# Nanobody design against a tail assembly chaperone

A glutamate stands out among the largely nonpolar helical residues at this site on a tail assembly chaperone. The binder is a nanobody (VHH), numbered sequentially along its chain, as is the target. All structures and binding outcomes here are computed, with none measured.

Target sequence: MATRTATSKSPAAQAPDDKPFDFNLDAVKAEVESTPFRVHWNGRRFTFKHMQDLDSWELLAAADSGEANAVMGSLRLALGDEWEEFRKVPMPQYKLMPLFKAYQAHCGMDSGESSASSDS

Starting nanobody: QVQLQESGGGLVQAGGSLRLSCAASGSIFSLNNLGWYRQAPGKQRELLASITATDSTNYADSVKDRFTISRDNAKNTVYLQINSLKPEDTAVYYCNSEFGIGLLIIGDYWGQGTQVTVSS

The predicted pose of the binder on its target:
């Protein structure tokens, strides 16, 4: 009488919820493909997550202390595990602003097609 | 705290030109997206022109042949050149500065406006 019922599904925390809901946030997908932003700095490549993939709660928390802190927070979140290595080398101010502008441009112009400008 | 101050409005004859200026303080101006709006009495505020942090411009169809937006990051100033003015262009003109990271708008700032009056 050994039934295989129960099938020892250990992590109940992973079980789907089958109750009714008014909005399925899990089904929401980005309309634009998230292409990472790749930066050559200090002889190696660093990879920044696309801005639309950054944690909104962490960004808002950083922004609570102003625009400069939001910029710093976005870079830390974008680099993830690479952040500590990235910041070991001093960043001159004249490099920081162009870096952030290029990062914004990559994310704002990333439509899943060529990033080439369509200006005439 | 970001503050915006418009100037350059006034009374001008039809067919004339004005250059509107908007000086910003308290922001990382070069990272902001900038815009010019107008509002005539009894009408909704309408977007006329915008310029992104990466110098991409956009114009409302009603003004794209007559108006030119530009920015000078060294002076923290955005301009609107308004040519071939018509009495229908009579309105209060507002400058806007917007700072965002990815999809999040962190700051959205407005000036108090400058009056443009076009006489026939």
């Amino acid at each position: 009488m050994a039934t295989r019922t129960a099938t020892s599904k250990s992590p109940a925390a992973q079980a789907p919820d089958d109750k009714p809901f008014d909005f399925n946030l899990d089904a929401v997908k980005a309309e634009v493909e998230s292409t990472p932003f790749r930066v050559h700095w200090n002889g190696r490549r660093f990879t920044f997550k696309h801005m639309q993939d950054l944690d909104s709660w962490e960004l808002l928390a950083a922004a609570d202390s102003g625009e400069a802190n939001a910029v710093m927070g976005s870079l830390r979140l974008a680099l993830g595990d690479e952040w500590e290595e990235f910041r070991k080398v001093p960043m001159p101010q004249y490099k920081l602003m162009p870096l952030f502008k290029a990062y914004q441009a990559h994310c704002g112009m990333d439509s899943g097609e060529s990033s080439a400008s369509s200006d005439s | 705290q970001v503050q915006l101050q418009e100037s350059g409005g006034g009374l001008v004859q039809a067919g004339g030109s004005l250059r509107l200026s908007c000086a910003a303080s308290g922001s990382i101006f070069s990272l902001n997206n900038l815009g010019w709006y107008r509002q005539a009495p009894g009408k909704q505020r309408e977007l006329l022109a915008s310029i992104t942090a990466t110098d991409s411009t956009n114009y409302a169809d009603s003004v794209k042949d007559r108006f030119t937006i530009s920015r000078d990051n060294a002076k923290n100033t955005v301009y609107l050149q308004i040519n071939s003015l018509k009495p229908e262009d009579t309105a209060v003109y507002y400058c806007n500065s917007e700072f965002g990271i990815g999809l999040l708008i962190i700051g959205d700032y407005w000036g108090q406006g400058t009056q443009v009056t076009v006489s026939s």

At the start, that glutamate, target Glu67, meets the binder's Ile28 in CDR1 and Phe99 and Tyr109 in CDR3. Each design edits the current lead, the best design so far, and is compared with it. Residues belong to the binder unless marked as the target's.

## I101V/G102H

In CDR3, Ile101 packs against target Met51, Leu59, Ala70, Ser74 and Phe100, while Gly102 grazes target Met51. Variant I101V/G102H gives a predicted loss of affinity. No reliable bound pose emerges. Valine may underfill the pocket or histidine may crowd its edge, but the effects cannot be separated.

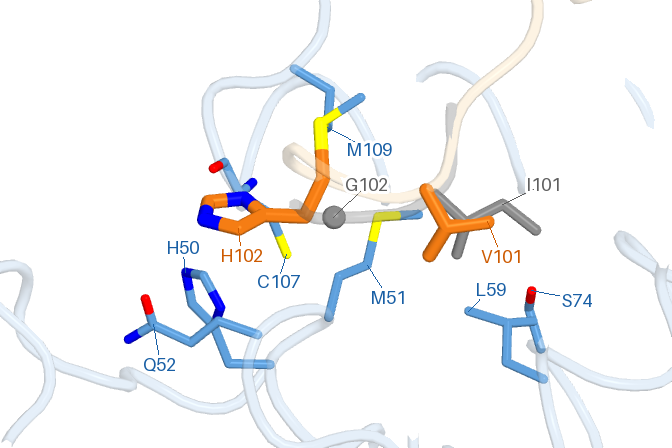
I101V/G102H with target Met51, Leu59 and Ser74, showing old side chains in gray, new ones in orange and target residues in blue. Each close-up shows one of several predicted models, with close polar atoms joined by dashes; the description keeps to bonds found in a majority of the models.

## G100L

Gly100 in CDR3 makes a backbone hydrogen bond to target Gln104. Predicted affinity goes up with G100L, which becomes the current lead. Leucine only brushes target Gln104 and Met109. Ser27 gains a hydrogen bond to target Glu67, and Thr54 leaves target Ala105. These contacts hardly explain the gain, though replacing glycine may steady the loop.

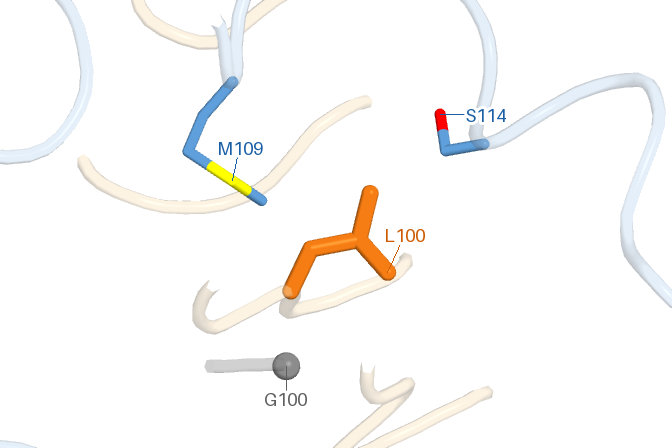
G100L with target Met109 and Ser114.

## L104F

Leu104 in CDR3 rests on target Ser56 and Leu60. With L104F, modelled binding comes out weaker than for the current lead. The ring adds target Leu59, but Ser27 and Leu31 lose hydrogen bonds and Leu103 leaves target Gln52. Although Leu100 gains a backbone bond, the extra bulk seems to unsettle the surrounding fit.

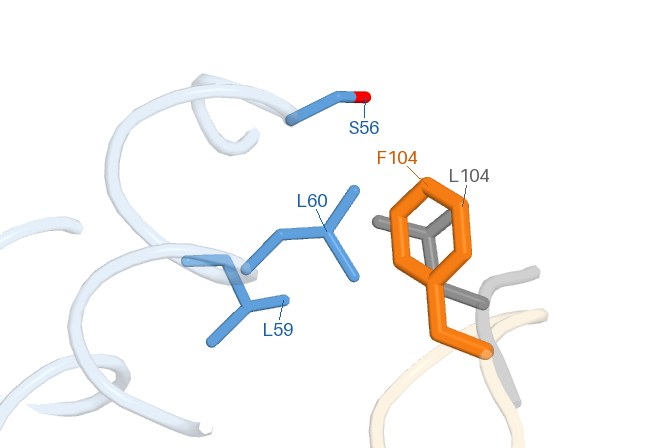
L104F with target Ser56, Leu59 and Leu60.

## S30T

Ser30 in CDR1 lightly touches target Met97 and Lys101. With S30T in place, the binder is expected to bind about as well as before, and the lead stays. Threonine hydrogen-bonds to target Lys101, but an exposed bond may gain little over bonding to water.

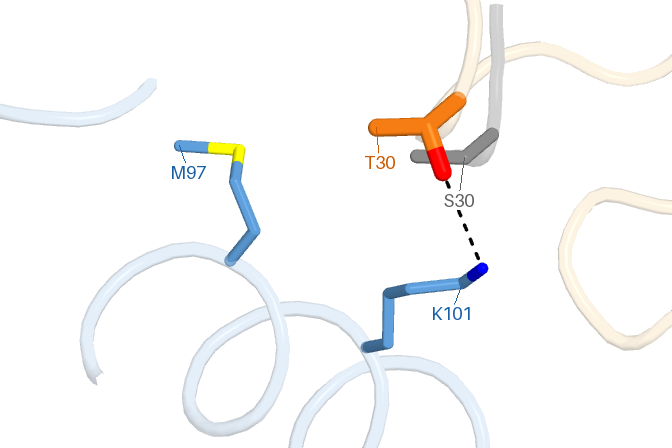
S30T with target Met97 and Lys101.

## S50Y/G102I/Y109R

Ser50 in CDR2 hydrogen-bonds to target Ser115. In CDR3, Gly102 skims target Met51, Gln52 and Met109, and Tyr109 hydrogen-bonds to target Glu67. The prediction for S50Y/G102I/Y109R is a large affinity loss. No dependable pose is found. Crowding at either small residue or loss of the tyrosine could be responsible.

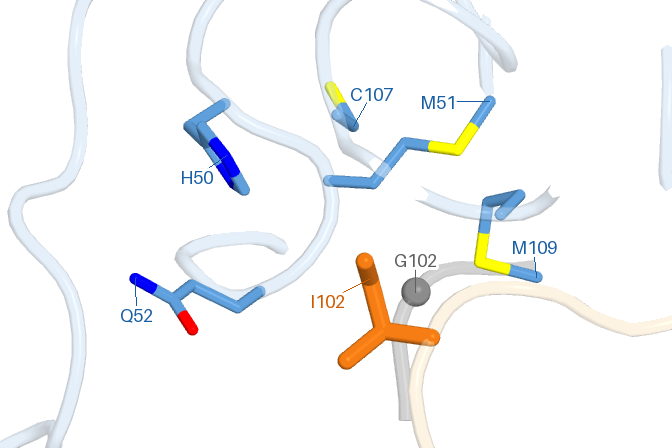
G102I with target Met51, Gln52 and Met109.

## A53I/F99L/I105S

Ala53 in CDR2 grazes target Lys101 and Gln104. In CDR3, Phe99 lies against target Glu67, Val71 and Phe100, while Ile105 has no consistent partner. A53I/F99L/I105S lowers predicted affinity. Ile53 settles against target Lys101 and Gln104, Ser105 stays free, and Leu99 keeps only target Glu67. Lost aromatic packing is a plausible cause, though it is not isolated.

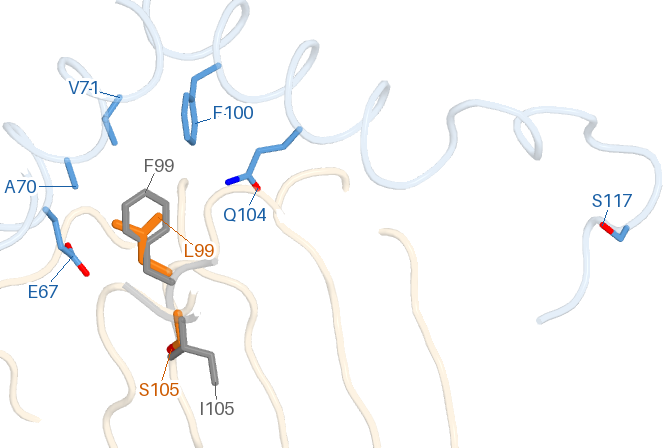
F99L/I105S with target Glu67, Val71 and Phe100.

## I105S/I106F/Y109P

Along CDR3, Ile105 makes no lasting contact, Ile106 sits on target Leu59 and Ala63, and Tyr109 bonds to target Glu67. Predicted affinity drops sharply with I105S/I106F/Y109P. The complex has no trustworthy pose. Proline removes the hydroxyl and constrains the backbone, while phenylalanine may be too large for its spot.

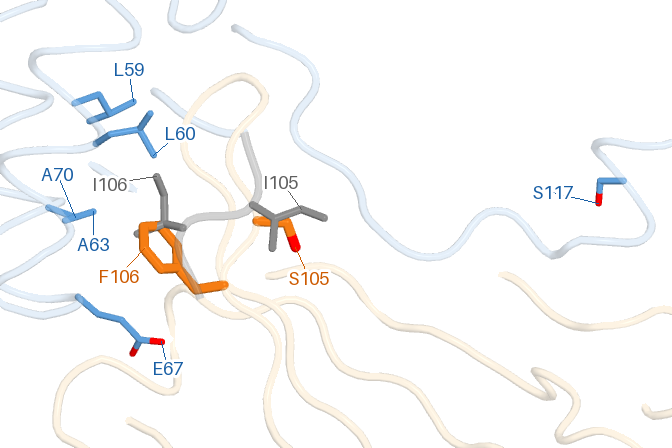
I105S/I106F with target Leu59, Leu60 and Ala63.

## S30A

Ser30 in CDR1 sits at the fringe of target Met97 and Lys101. With S30A, computed binding is about equal to that of the current lead, which is retained. Alanine keeps both light touches, although Leu31 stops packing against target Lys101. The serine hydroxyl appears dispensable.

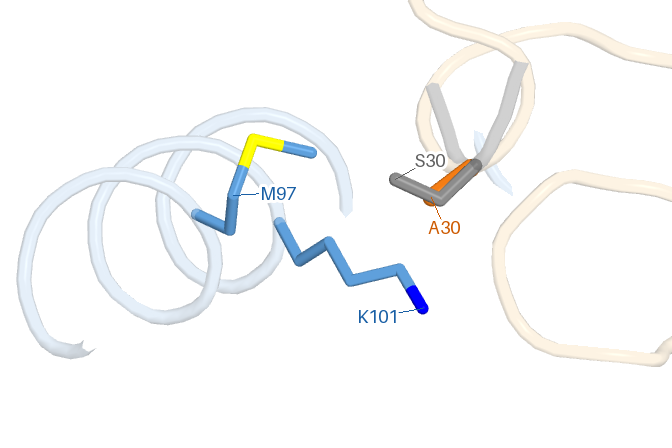
S30A with target Met97 and Lys101.

## A53F/E98R

Ala53 in CDR2 just reaches target Lys101 and Gln104, and Glu98 in CDR3 brushes target Ser117. With A53F/E98R in place, the binder is expected to bind better, and both edits carry forward. Phe53 spreads across target Lys101, Gln104, Ala105, Met109 and Asp110, whereas Arg98 finds no regular partner. The ring's broad coverage is the likelier explanation, but the charge reversal may also contribute.

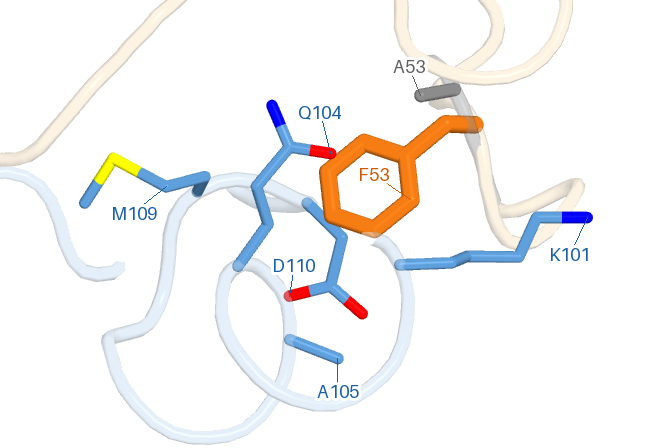
A53F with target Lys101, Gln104, Ala105, Met109 and Asp110.

## I28T/L103F/Y109D

Ile28 in CDR1 packs against target Glu67 and Ala68, with a backbone bond to the glutamate. In CDR3, Leu103 rests on target Gln52, and Tyr109 both bonds to and lies against target Glu67. The forecast for I28T/L103F/Y109D is a large affinity loss. Thr28 holds the glutamate but loses target Ala68, and Phe103 keeps target Gln52. Asp109 puts negative charge beside target Glu67, so repulsion probably contributes.

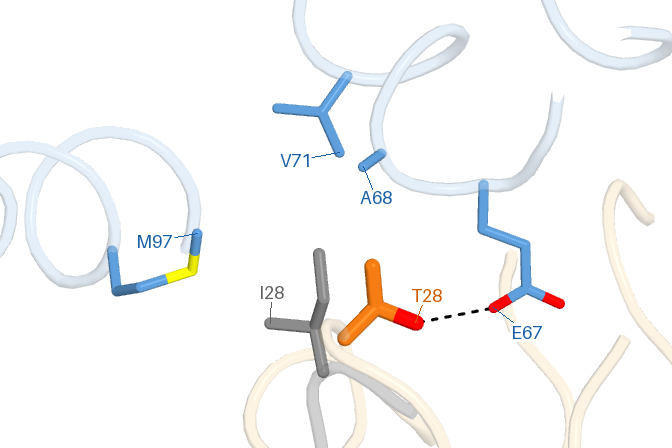
I28T with target Glu67 and Ala68.

## S30G

Ser30 in CDR1 now only skims target Lys101. Variant S30G gives a predicted affinity loss. Glycine keeps that touch and Leu31 gains target Met97, so the contacts offer no explanation. Since alanine and threonine are tolerated in an earlier lead, added backbone flexibility may be the cost.

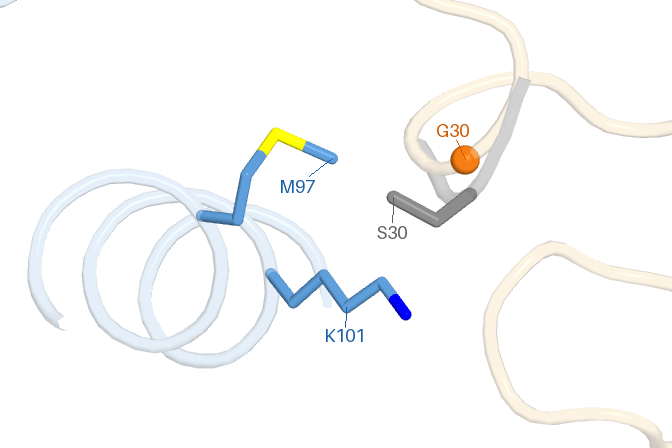
S30G with target Met97 and Lys101.

## T54L

Thr54 in CDR2 hydrogen-bonds to target Asp110 and packs against it. Predicted affinity goes down with T54L. Leucine merely grazes target Ala105, and both Asn33 and Leu100 lose hold of target Met109. A small hydrogen-bond donor appears to secure this target loop in a way leucine cannot.

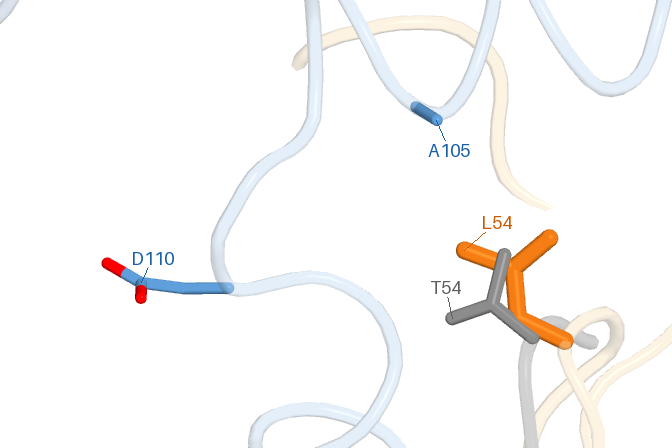
T54L with target Ala105 and Asp110.

## S56I/Y109E

Ser56 in CDR2 has no stable contact, while Tyr109 in CDR3 engages target Glu67. With S56I/Y109E, modelled binding comes out weaker than for the current lead. Ile56 reaches target Asp110, but Glu109 has no steady partner, and Ser27 and Ile28 lose their bonds to target Glu67. Replacing tyrosine with an acid is the likelier culprit.

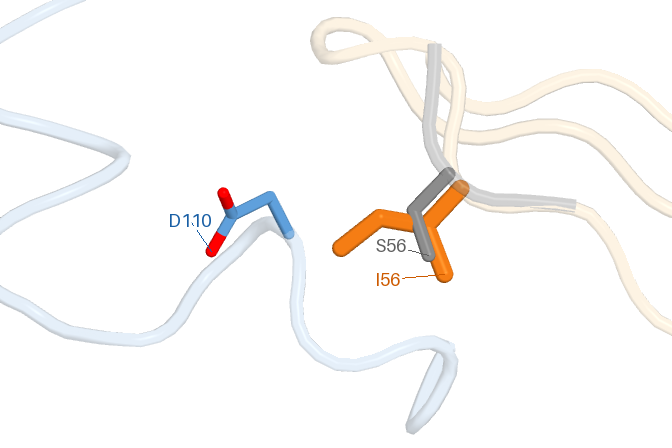
S56I with target Asp110.

## N32H

Asn32 in CDR1 makes slight contact with target Glu67. With N32H in place, the binder is expected to bind much as before, and the lead stays. Histidine bonds to and packs against the glutamate. However, Ser27 loses its own bond there and Leu31 its backbone bond to target Gln104, so gains and losses may cancel.

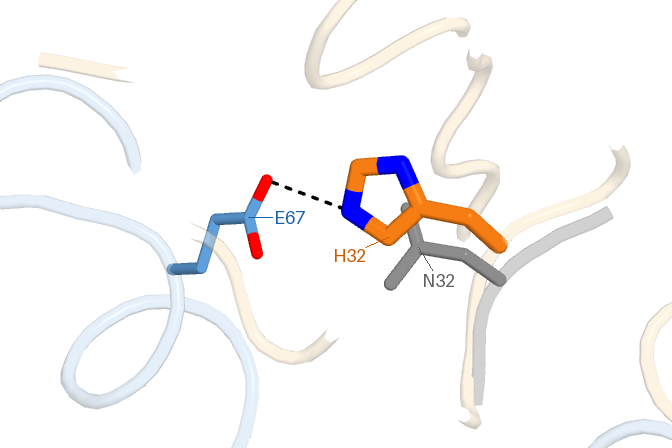
N32H with target Glu67.

## I101E

Ile101 in CDR3 fills the pocket of target Met51, Leu59, Ala70, Ser74 and Phe100. The prediction for I101E is a large affinity loss. No credible pose remains. Burying a carboxylate among mostly nonpolar side chains would strip away its water with little compensation.

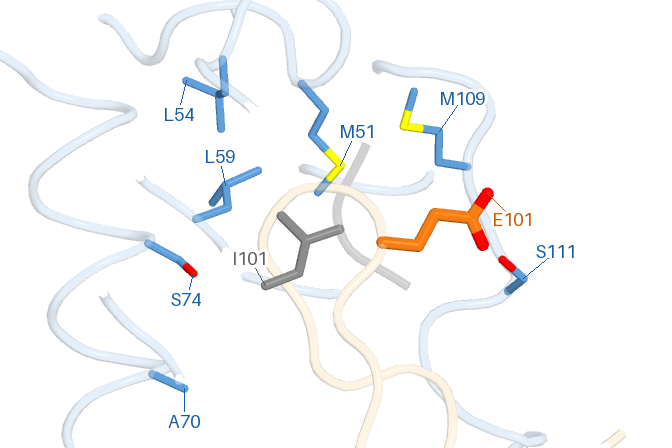
I101E with target Met51, Leu59, Ala70 and Ser74.

## L31A/I101Q/L103R

Leu31 in CDR1 packs against target Phe100 and Lys101, and its backbone bonds to target Gln104. In CDR3, Ile101 occupies its pocket and Leu103 rests on target Gln52. L31A/I101Q/L103R greatly reduces predicted affinity. Ala31 keeps only target Phe100, and Arg103 just grazes target Met109. Gln101 retains target Leu59 and bonds to target Ser74 and the Ala70 backbone. These bonds apparently cannot repay the combined loss of hydrophobic packing.

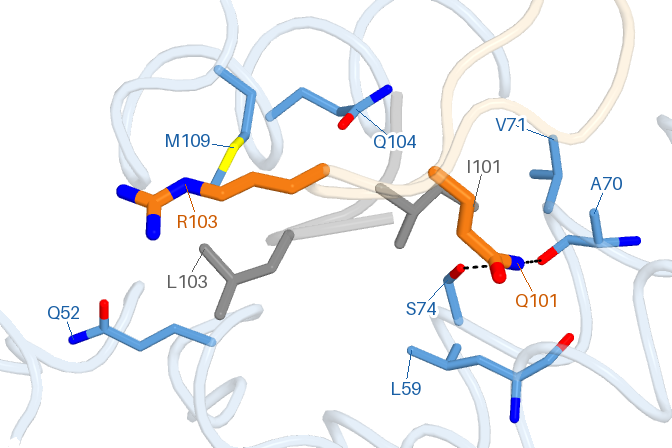
I101Q/L103R with target Gln52, Leu59, Ala70, Ser74 and Met109.

## I28L/N32H/S56I

In CDR1, Ile28 lies on target Glu67 and Ala68, with a backbone bond to the glutamate, which Asn32 brushes. Ser56 in CDR2 is unengaged. Predicted affinity rises with I28L/N32H/S56I, making it the current lead. Leu28 packs against target Glu67 and Met97, and Leu31 also gains that methionine. His32 bonds to the glutamate as Ser27 and the backbone at 28 let go, and Ile56 grazes target Asp110. N32H alone is neutral, so better CDR1 packing may matter, but no single edit can be credited.

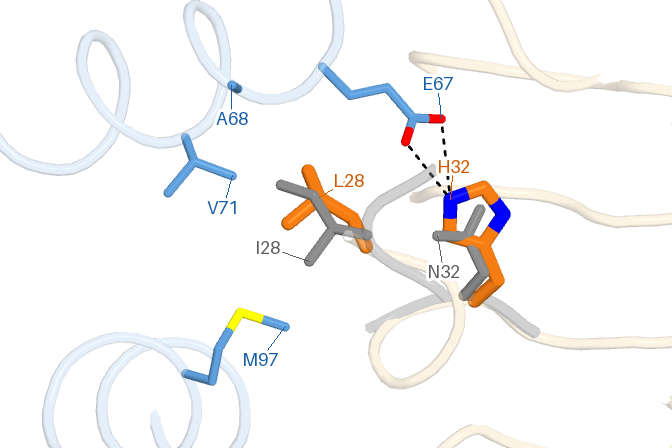
I28L/N32H with target Glu67, Ala68 and Met97.

## F53I

Phe53 in CDR2 covers target Lys101, Gln104, Ala105, Met109 and Asp110. With F53I, computed binding comes out weaker than for the current lead. Isoleucine reaches only target Lys101 and Gln104, and Asn33 and Leu100 lose target Met109. This single edit suggests that the ring's reach matters beyond hydrophobicity alone.

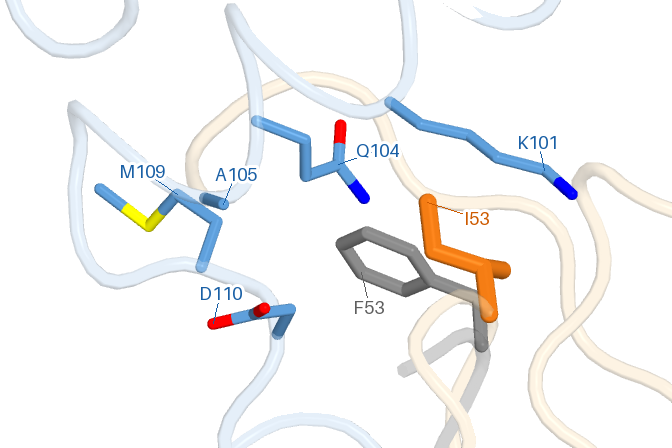
F53I with target Lys101, Gln104, Ala105, Met109 and Asp110.

## What the target wants from a binder

The best design overall carries I28L/N32H/A53F/S56I/E98R/G100L. It is predicted to bind far better than the starting nanobody, and its interface is modelled with confidence.

Final nanobody: QVQLQESGGGLVQAGGSLRLSCAASGSLFSLHNLGWYRQAPGKQRELLASITFTDITNYADSVKDRFTISRDNAKNTVYLQINSLKPEDTAVYYCNSRFLIGLLIIGDYWGQGTQVTVSS

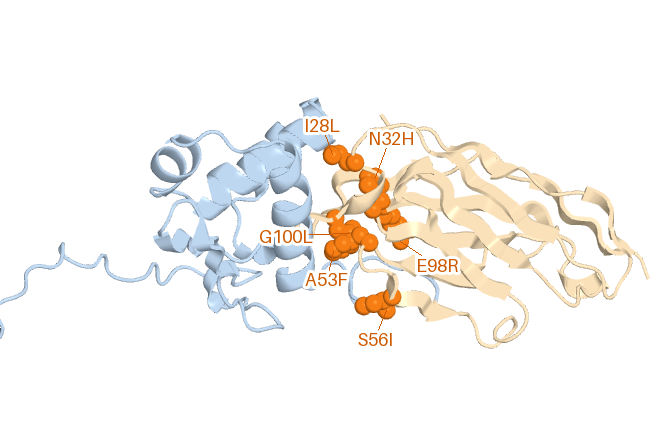
The final complex, with the target in pale blue, the binder in pale orange and side chains that differ from the start as orange spheres.

The predictions favor a hydrophobic core, with Ile101 in the pocket by target Met51, Leu59 and Phe100, supported by Leu31, Phe99, Leu103, Leu104 and Ile106. They prefer leucine to glycine at 100 and to phenylalanine at 104. Near the target's Met109 and Asp110 loop, they favor a broad aromatic at 53 and a small hydrogen-bonding side chain at 54. Around target Glu67, the preferred arrangement is aliphatic packing from Leu28 with hydrogen bonds from His32 and Tyr109.

The predictions argue against charge at 101, glycine at 30 and leucine at 54. Acids at 109, a polar residue at 101 and side chains at Gly102 also look unfavorable, though that evidence comes from combined edits. An extra hydrogen bond alone, as at 30 or 32, brings no predicted gain.